Target, the HNH endonuclease signature motif containing protein from Nocardioides: MRVTKVIDLNQPVSVDRYEVGARMALRATLREPTCVFPWCSRPARQCDKDHCTPYAEGGGTCDHNLAPLCRRHHRLKTHTAWTYERLPLDIGWRWTDPHGMRYLRDHHGTRPLSMTTFPERPPLEAA
Starting design, a 64-residue minibinder: SKEELLEAAESIIAEGLREIQDFVNKYLDDLSDEAYIRIYSKLRKMHYDFSKELLEEVKEVINQ

The predicted pose of the binder on its target:
């Protein structure tokens, strides 16, 4: 057997630019096999690689800040106030909907984090 | 009991969210992205409003 390339997902990669190259896109696909939007299962190979924290807001083009989103949910996030963040220790993704309700997305699927507490004010409008 | 009433209301809210997601996953996949976003956003807003009003009424009643 001959090994010509090894991808170490535990060694983070970062670049000082907005554009996500093929290397980082492949790494994002290997980390997350599907779109990370709540209840979605579209294959990551068919997804855009999205900055969890937007690049214009100081989010790096780096492994921990990139996630696969299918075109549909990438557009939904862009046109609405849905936001998300990667949780530490590869636990998963915390999504906040336009009304402030939160959801956990992990390898088991999606579940609401709280249905008994509602935000007192709406989230700030995204620019 | 008052606790059972609150838990039942929370169960209705969670079931409603699940039904919305089942509907979306089953019937909205073939729509344009614009139509999908419009309908999905509306359903989520309606569910949020329903859930908030239900919980407010239940909590008011159980705190009397």
């Amino acid at each position: 057997m001959r090994v010509t390339k090894v991808i170490d997902l535990n060694q983070p990669v970062s670049v000082d630019r907005y554009e996500v190259g093929a290397r980082m896109a492949l790494r994002a696909t290997l980390r997350e096999p599907t779109c990370v939007f709540p209840w979605c299962s579209r294959p990551a190979r068919q997804c855009d690689k999205d900055h969890c924290t937007p690049y214009a807001e100081g989010g790096g083009t780096c492994d921990h800040n990139l996630a696969p989103l299918c075109r549909r949910h990438h557009r939904l996030k862009t046109h609405t106030a849905w936001t998300y963040e990667r949780l530490p220790l590869d636990i998963g993704w915390r999504w906040t909907d336009p009304h402030g309700m939160r959801y956990l997305r992990d390898h088991h699927g999606t579940r609401p984090l709280s249905m008994t507490t509602f935000p007192e004010r709406p989230p700030l409008e995204a620019a | 009991s008052k606790e059972e009433l609150l838990e039942a209301a929370e169960s209705i809210i969670a079931e409603g969210l699940r039904e919305i997601q089942d509907f979306v996953n089953k019937y909205l996949d073939d729509l344009s992205d614009e139509a999908y976003i419009r309908i999905y956003s509306k359903l989520r807003k309606m569910h949020y409003d329903f859930s908030k009003e239900l919980l407010e009424e239940v909590k008011e009643v159980i705190n009397q």

Every structure and every binding outcome described here is a computed prediction, and nothing has been measured.

## D33Q with Y36Q

The first variant carries two mutations near the start of the binder's helix 2, D33Q and Y36Q, and is compared with the starting design, the first incumbent. It is expected to hurt binding badly, and the incumbent stays. In the incumbent, D33 forms salt bridges with the target's R72 and R75, while Y36 lies against R72 and H73 and hydrogen-bonds to H73. With both residues changed to glutamine, the model finds no placement it trusts, so there are no new contacts to compare. Glutamine has no charge to offer two arginines and no aromatic ring, which probably contributes, but the pair cannot show which loss matters more.

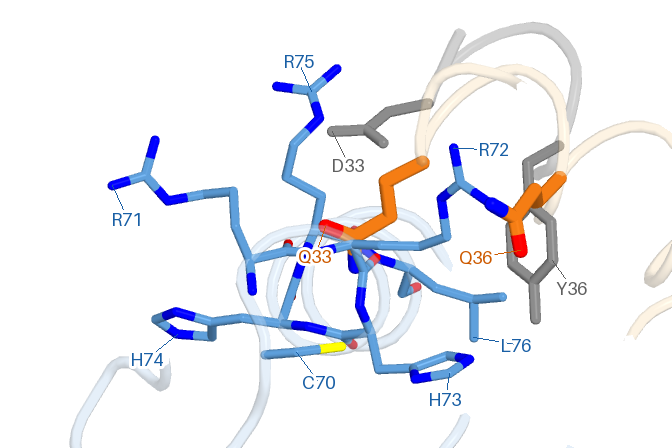
D33Q and Y36Q laid onto the earlier design's pose near target residues R72, H73 and R75, with old side chains gray, new ones orange and the target's residues blue. The close-ups each come from a single predicted structure, whose polar contacts are dashed; the text goes by what most predictions agree on, which may be fewer bonds.

## E10L

E10L, early in the binder's helix 1, makes no real difference by the model, and the starting design remains the incumbent. E10 rests against T116 in a target loop, and L10 does the same. The mutation trades a negative charge for a greasy side chain, yet the contact survives. A plausible reading is that the charge at this position does little work in this pose, since E10 has no salt bridge to lose.

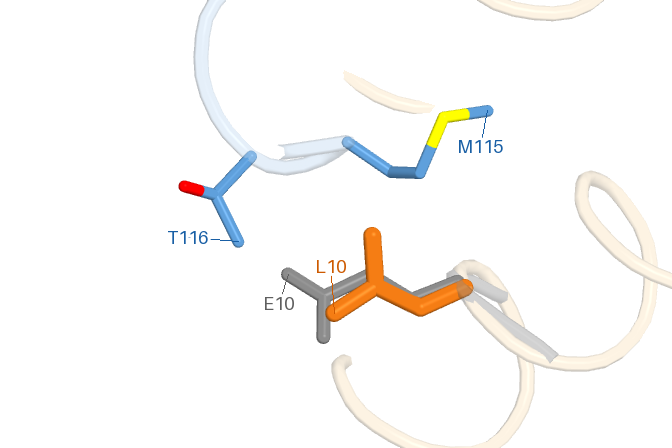
E10L beside target residues M115 and T116.

## K52Y

The next mutation, K52Y, lies in the second half of helix 2. It is predicted to bind about as well as the incumbent, which is kept. K52 lies along the target's F118; Y52 keeps that contact and adds one with R121. An aromatic ring can sit well against both a phenylalanine and an arginine, so the extra contact is chemically reasonable. It brings no predicted gain, however, perhaps because this is a minor part of the interface.

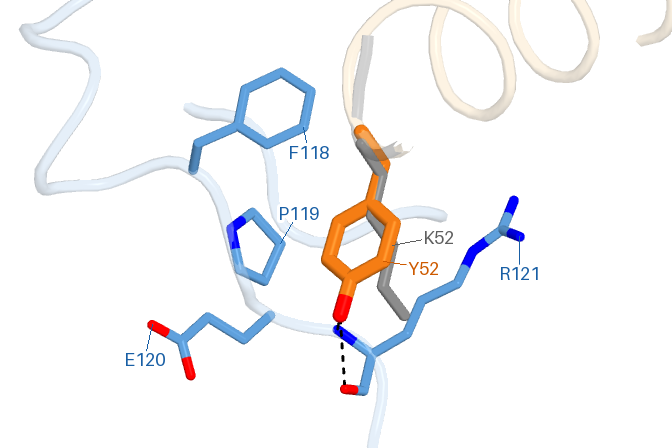
K52Y near target residues F118 and R121.

## K45Y

K45Y, in the middle of helix 2, is far less likely to bind, by the model, and is not carried forward. In the incumbent, K45 packs against H99 in a target loop. For Y45 the model gives no pose reliable enough to read contacts from. The mutation removes a positive charge and adds a bulky ring, but the loss of one recorded contact does not explain so large a drop. The cause stays open.

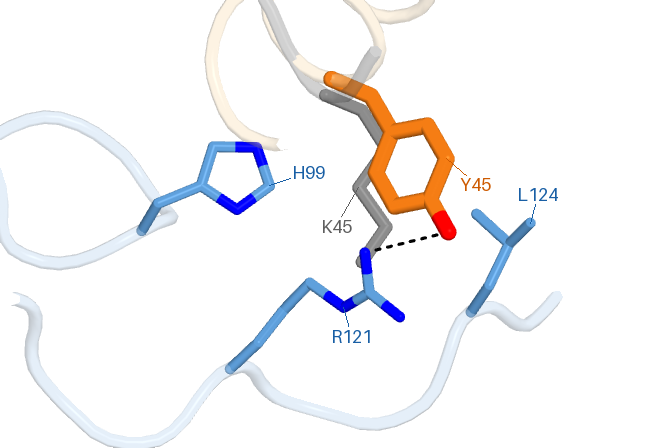
K45Y near target residues H99, R121 and L124.

## L31E with R44V

Two mutations come together here: L31E, in the loop between the helices, and R44V, in helix 2. The variant is expected to help, and it becomes the incumbent. At position 31 the backbone hydrogen bond to R72 is present before and after, and no side-chain contact is recorded. The larger change is at position 44. R44 packs on W82, forms a salt bridge with D97 and hydrogen-bonds to Y103; V44 keeps only a packing contact with D97. Elsewhere, A14 now meets P112 and R18 meets W39, while D33 no longer packs on R72.

On paper the binder gives up polar bonds and still improves in the prediction. The contacts do not explain why, and neither mutation can be credited alone.

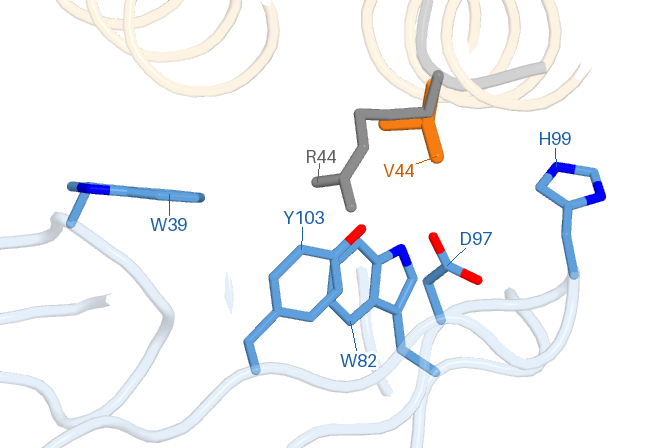
R44V near target residues W82, D97 and Y103.

## A14I

A14I enlarges a small residue in helix 1. The model rates it level with the incumbent, so alanine stays. A14 packs against P112 on a target strand, whereas I14 only grazes P112 and M115. Its neighbor L17 picks up P112, and R18 lets go of W39. More hydrophobic surface might be expected to bury more of the target, but here the larger side chain gains no firm contact of its own.

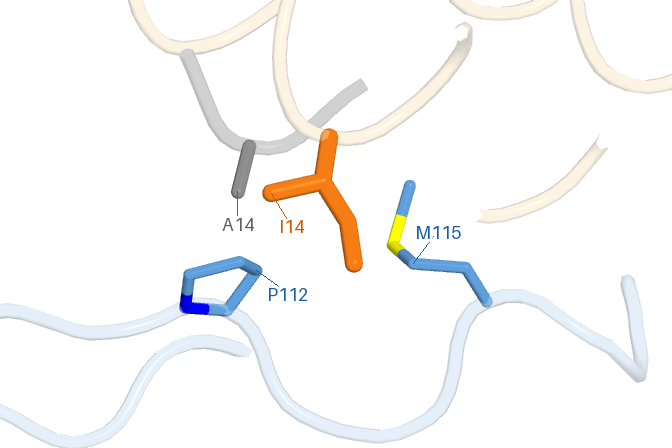
A14I near target residues P112 and M115.

## K52Y on the new incumbent

K52Y is tried again, now alongside E31 and V44. Once more it is neither expected to help nor to hurt, and K52 is retained. In this incumbent K52 has only a light touch on F118. Y52 packs on F118 and R121, and the binder's D49 gains a salt bridge with R121. Against that, A14 loses P112 and R18 loses W39. The gains at one end of the interface may simply be offset by the losses at the other.

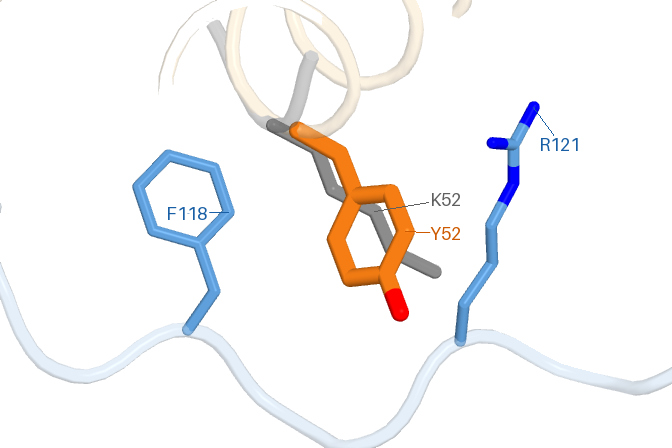
K52Y near target residues F118 and R121, in the design carrying E31 and V44.

## L17A

L17A, a single mutation in the middle of helix 1, is more likely to bind, by the model, and becomes the incumbent. L17 packs on W39 and Y103, and the much smaller A17 still reaches both. Around it, Q21 gains a side-chain hydrogen bond to the backbone of P38, and I37 comes to rest on H79. The likely inference is that leucine's bulk is not needed here, and that a smaller residue lets neighboring side chains settle better against the target.

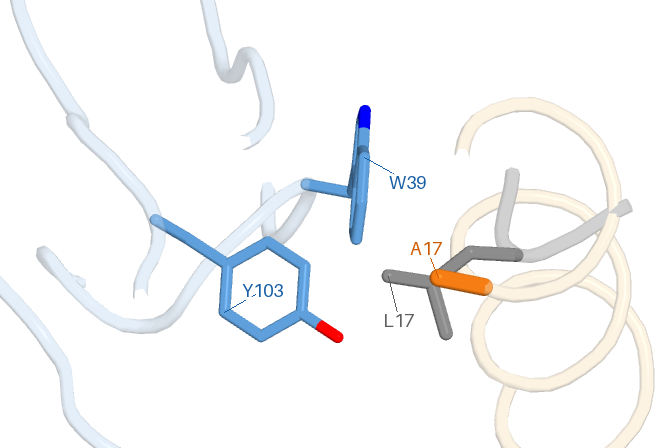
L17A near target residues W39 and Y103.

## E10H with I13K

Two mutations on helix 1, E10H and I13K, are expected to hurt, and the incumbent is unchanged. E10 lightly touches M115 and T116; H10 keeps only a slight touch on M115. I13 packs on M115, while K13 shifts to M101. The disturbance spreads: A17 loses Y103, Q21 loses its bond to the P38 backbone, and I37 loses H79. Replacing a hydrophobic side chain with a charged one beside a methionine is a likely contributor, though the two mutations are not separated.

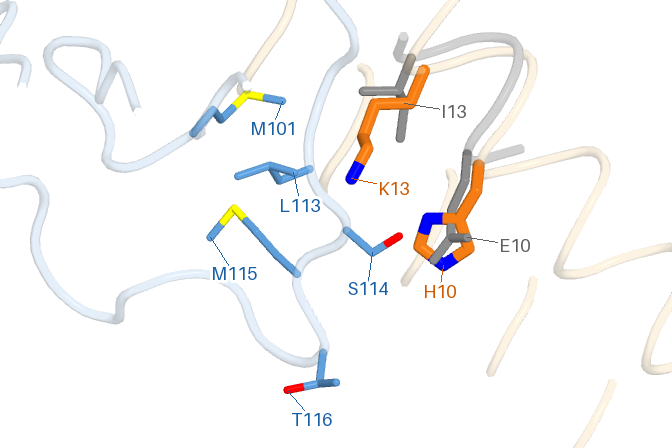
E10H and I13K near target residues M101, M115 and T116.

## K59E

K59E, towards the end of helix 2, reverses a charge. Its predicted binding is about equal to the incumbent's, and K59 stays. The lysine has no lasting contact with the target in this incumbent, and E59 merely skims T116. Y48 gains M115, while A17 loses Y103 and I37 loses H79. A charge swap has little to act on where the side chain hardly meets the target, which fits the flat result.

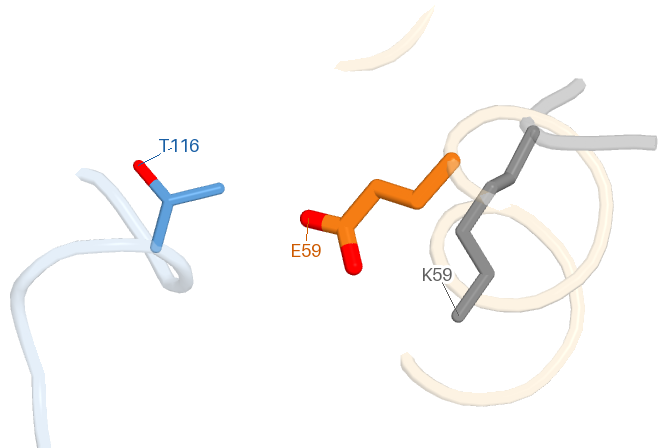
K59E near target residue T116.

## S51A

S51A, in helix 2, leaves the prediction essentially where it was, and the incumbent stands. S51 only brushes F118; A51 brushes M101 and M115 instead. E10 also gains a hydrogen bond to S114. The mutation removes one small polar group that makes no recorded hydrogen bond to the target, so a small effect is unsurprising.

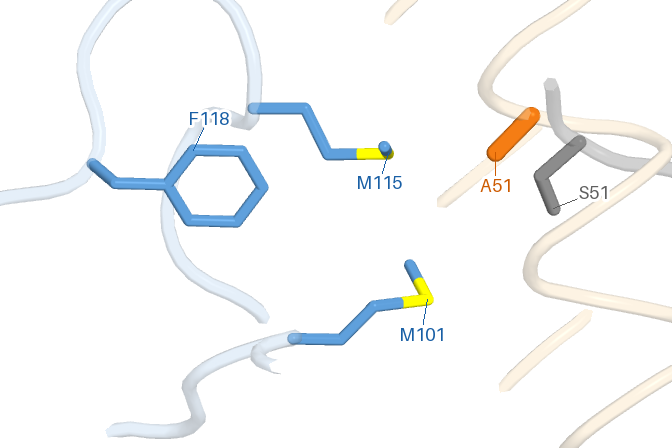
S51A near target residues M101, M115 and F118.

## Q21F

Q21F, in the second half of helix 1, is expected to help and becomes the incumbent. Q21 packs on W39 and hydrogen-bonds to H73 and to the backbone of P38. F21 gives up both hydrogen bonds and instead packs on F37, W39, C40 and H73. A17 loses Y103 along the way. Three of the four residues around F21 are aromatic, so a hydrophobic ring probably suits this pocket better than a polar amide does.

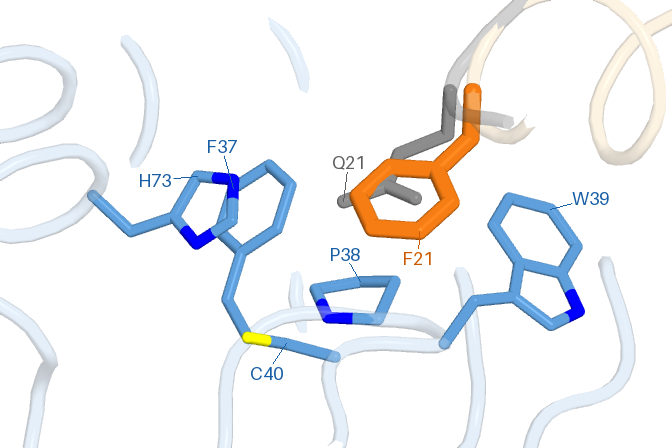
Q21F among target residues F37, W39, C40 and H73.

## Y48R with E56P

Both mutations are in helix 2: Y48R faces the target, and E56P lies further along. Together they are far less likely to bind, by the model, and the incumbent is kept. Y48 packs on H99, M101 and M115. R48 still packs on H99, hydrogen-bonds to its backbone and reaches F118, but it loses both methionines. Position 56 has no steady target contact before or after. I37 also loses R75, and Y40 loses W82. Proline fits poorly inside a helix, so E56P may do its harm through the binder's own shape, but the share of each mutation is unknown.

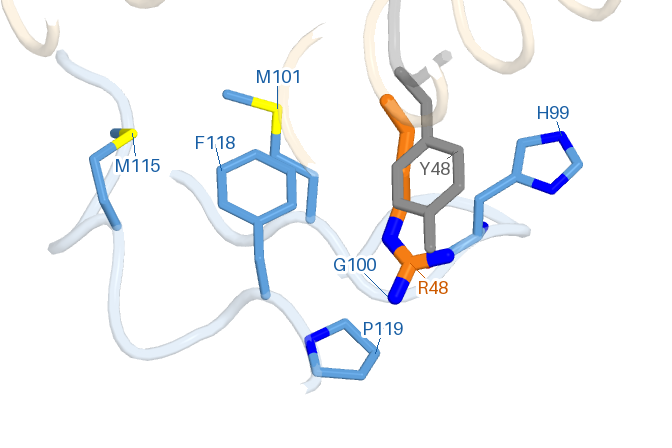
Y48R near target residues H99, M101, M115 and F118.

## K59R

K59R keeps the positive charge near the end of helix 2. The model sees no meaningful difference from the incumbent, which remains. K59 has a slight touch on L124, and R59 a slight touch on M115 and T116. One weak contact replaces another, in keeping with a position at the margin of the interface.

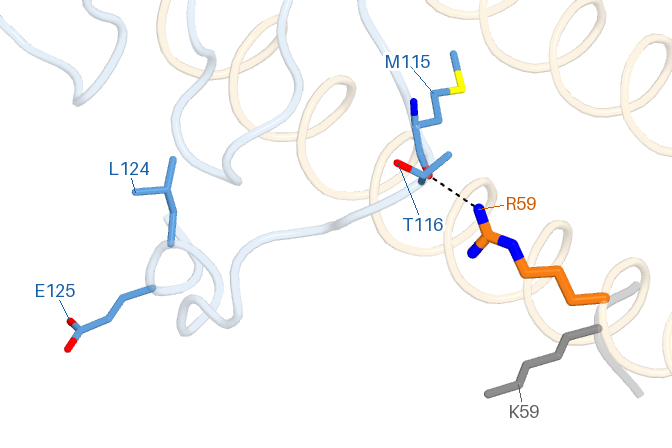
K59R near target residues M115, T116 and L124.

## D29K

D29K reverses a charge in the loop between the helices. It is predicted to do about as well as the incumbent, and D29 is retained. D29 forms a salt bridge with R42 and a backbone hydrogen bond to R72. K29 loses both and only skims R72. Putting a lysine near two arginines would normally look unfavorable, and these contacts do not explain why the prediction hardly moves.

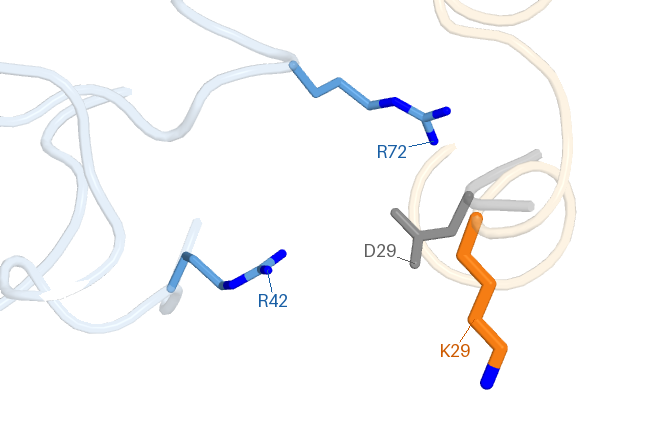
D29K near target residues R42 and R72.

## Y40M with I62V

Y40M, in the middle of helix 2, is paired with I62V near the binder's end. The variant comes out on a par with the incumbent, which holds its place. Y40 packs on F37, L76 and W82, while M40 only grazes F37. Position 62 has no steady contact in either design. F21 rearranges, gaining P38, W82 and Y103 but losing C40 and H73, and A17 loses W39. F21's new contacts may make up for those lost at position 40.

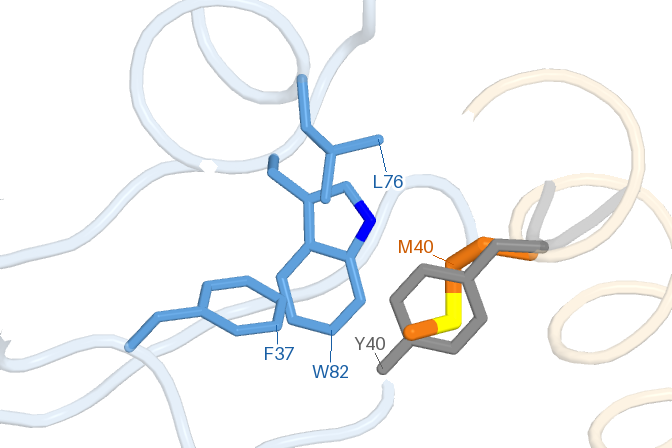
Y40M near target residues F37, L76 and W82.

## E10D

E10D shortens an acidic side chain on helix 1. It is expected neither to help nor to hurt, so E10 stays. E10 packs on S114 and hydrogen-bonds to it; D10 keeps the hydrogen bond without the packing. D29 adds a salt bridge with R72. The negative charge is unchanged, and so is the main polar contact, which agrees with the even result.

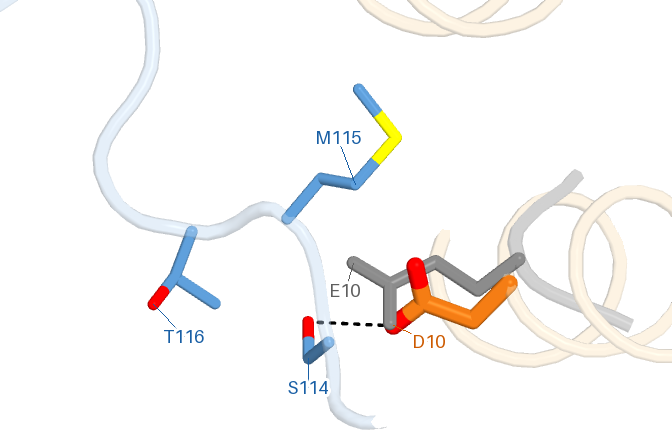
E10D near target residues S114, M115 and T116.

## F21Q with E31L

F21Q and E31L return two positions to their starting residues. The variant is less likely to bind, by the model, and the incumbent stays. Q21 packs only on W39, without the F37, C40 and H73 contacts of F21. L31 keeps the backbone hydrogen bond to R72, and Y40 loses W82. Since Q21F helps when made alone, the loss of the ring is a likely part of the decline, but E31L may also contribute.

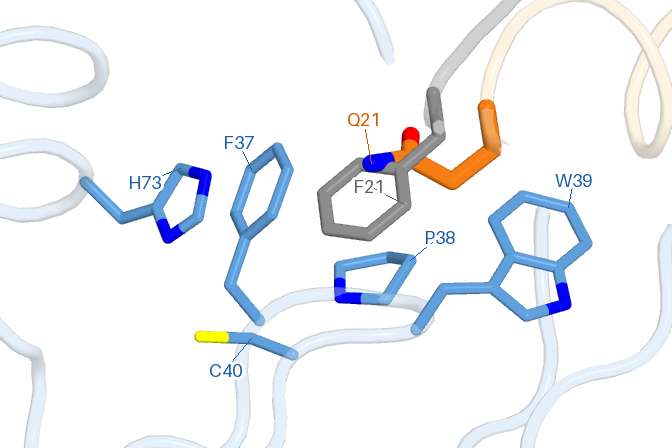
F21Q near target residues F37, W39, C40 and H73.

## E31Y

E31Y, in the loop, gives a prediction no different in any meaningful way from the incumbent's, and E31 is kept. The backbone hydrogen bond to R72 is present with either residue, and neither side chain has a recorded contact. That suggests position 31 contributes mainly through its backbone.

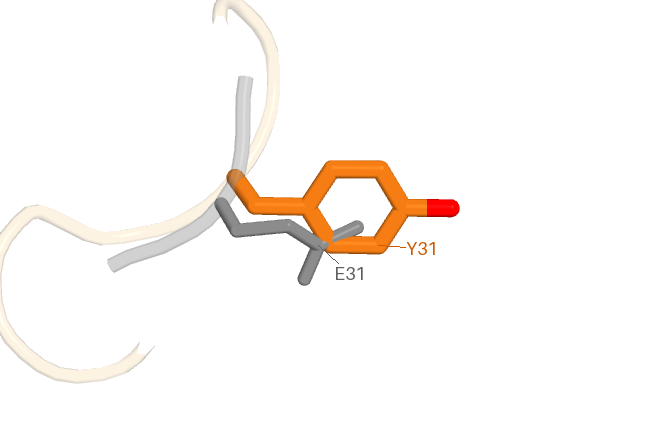
E31Y in the binder's loop, with no target residue close enough to be drawn.

## The best design

The overall best is the incumbent that holds after E31Y. It carries L17A, Q21F, L31E and R44V, and the model rates it far more likely to bind than the starting design: SKEELLEAAESIIAEGAREIFDFVNKYLDDESDEAYIRIYSKLVKMHYDFSKELLEEVKEVINQ

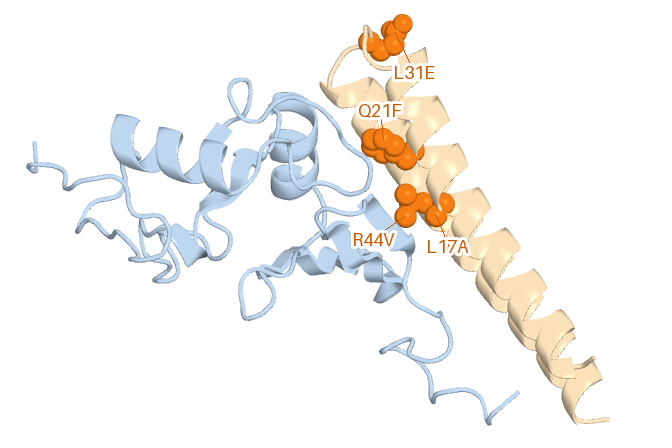
The whole final complex, with the target pale blue, the binder pale orange and the side chains that differ from the start shown as orange spheres.

## What this target wants from a binder

The predictions favor a binder whose first helix covers the target's aromatic patch around F37 and W39. Position 21 has the clearest preference: a phenylalanine there outperforms glutamine. Position 17 favors small alanine over leucine. Position 13 probably wants a hydrophobic residue against M115, although lysine was tried there only together with E10H.

On helix 2, the predictions favor keeping D33 and Y36, an acid and a polar aromatic facing R72, H73 and R75; they were changed only as a pair. K45 is best left alone, since tyrosine there is costly for reasons the contacts do not show. Y48 seems worth keeping against H99, M101 and M115, and proline is best avoided within the helix, but those two warnings come from one joint variant. Valine at position 44 belongs to a favorable pair, so its own value is uncertain.

Other positions are tolerant. Changes at 10, 14, 29, 51, 52 and 59 make little predicted difference when made alone, as does tyrosine in place of E31. Extra contacts at such places, like those of Y52, are no sign of better binding by themselves.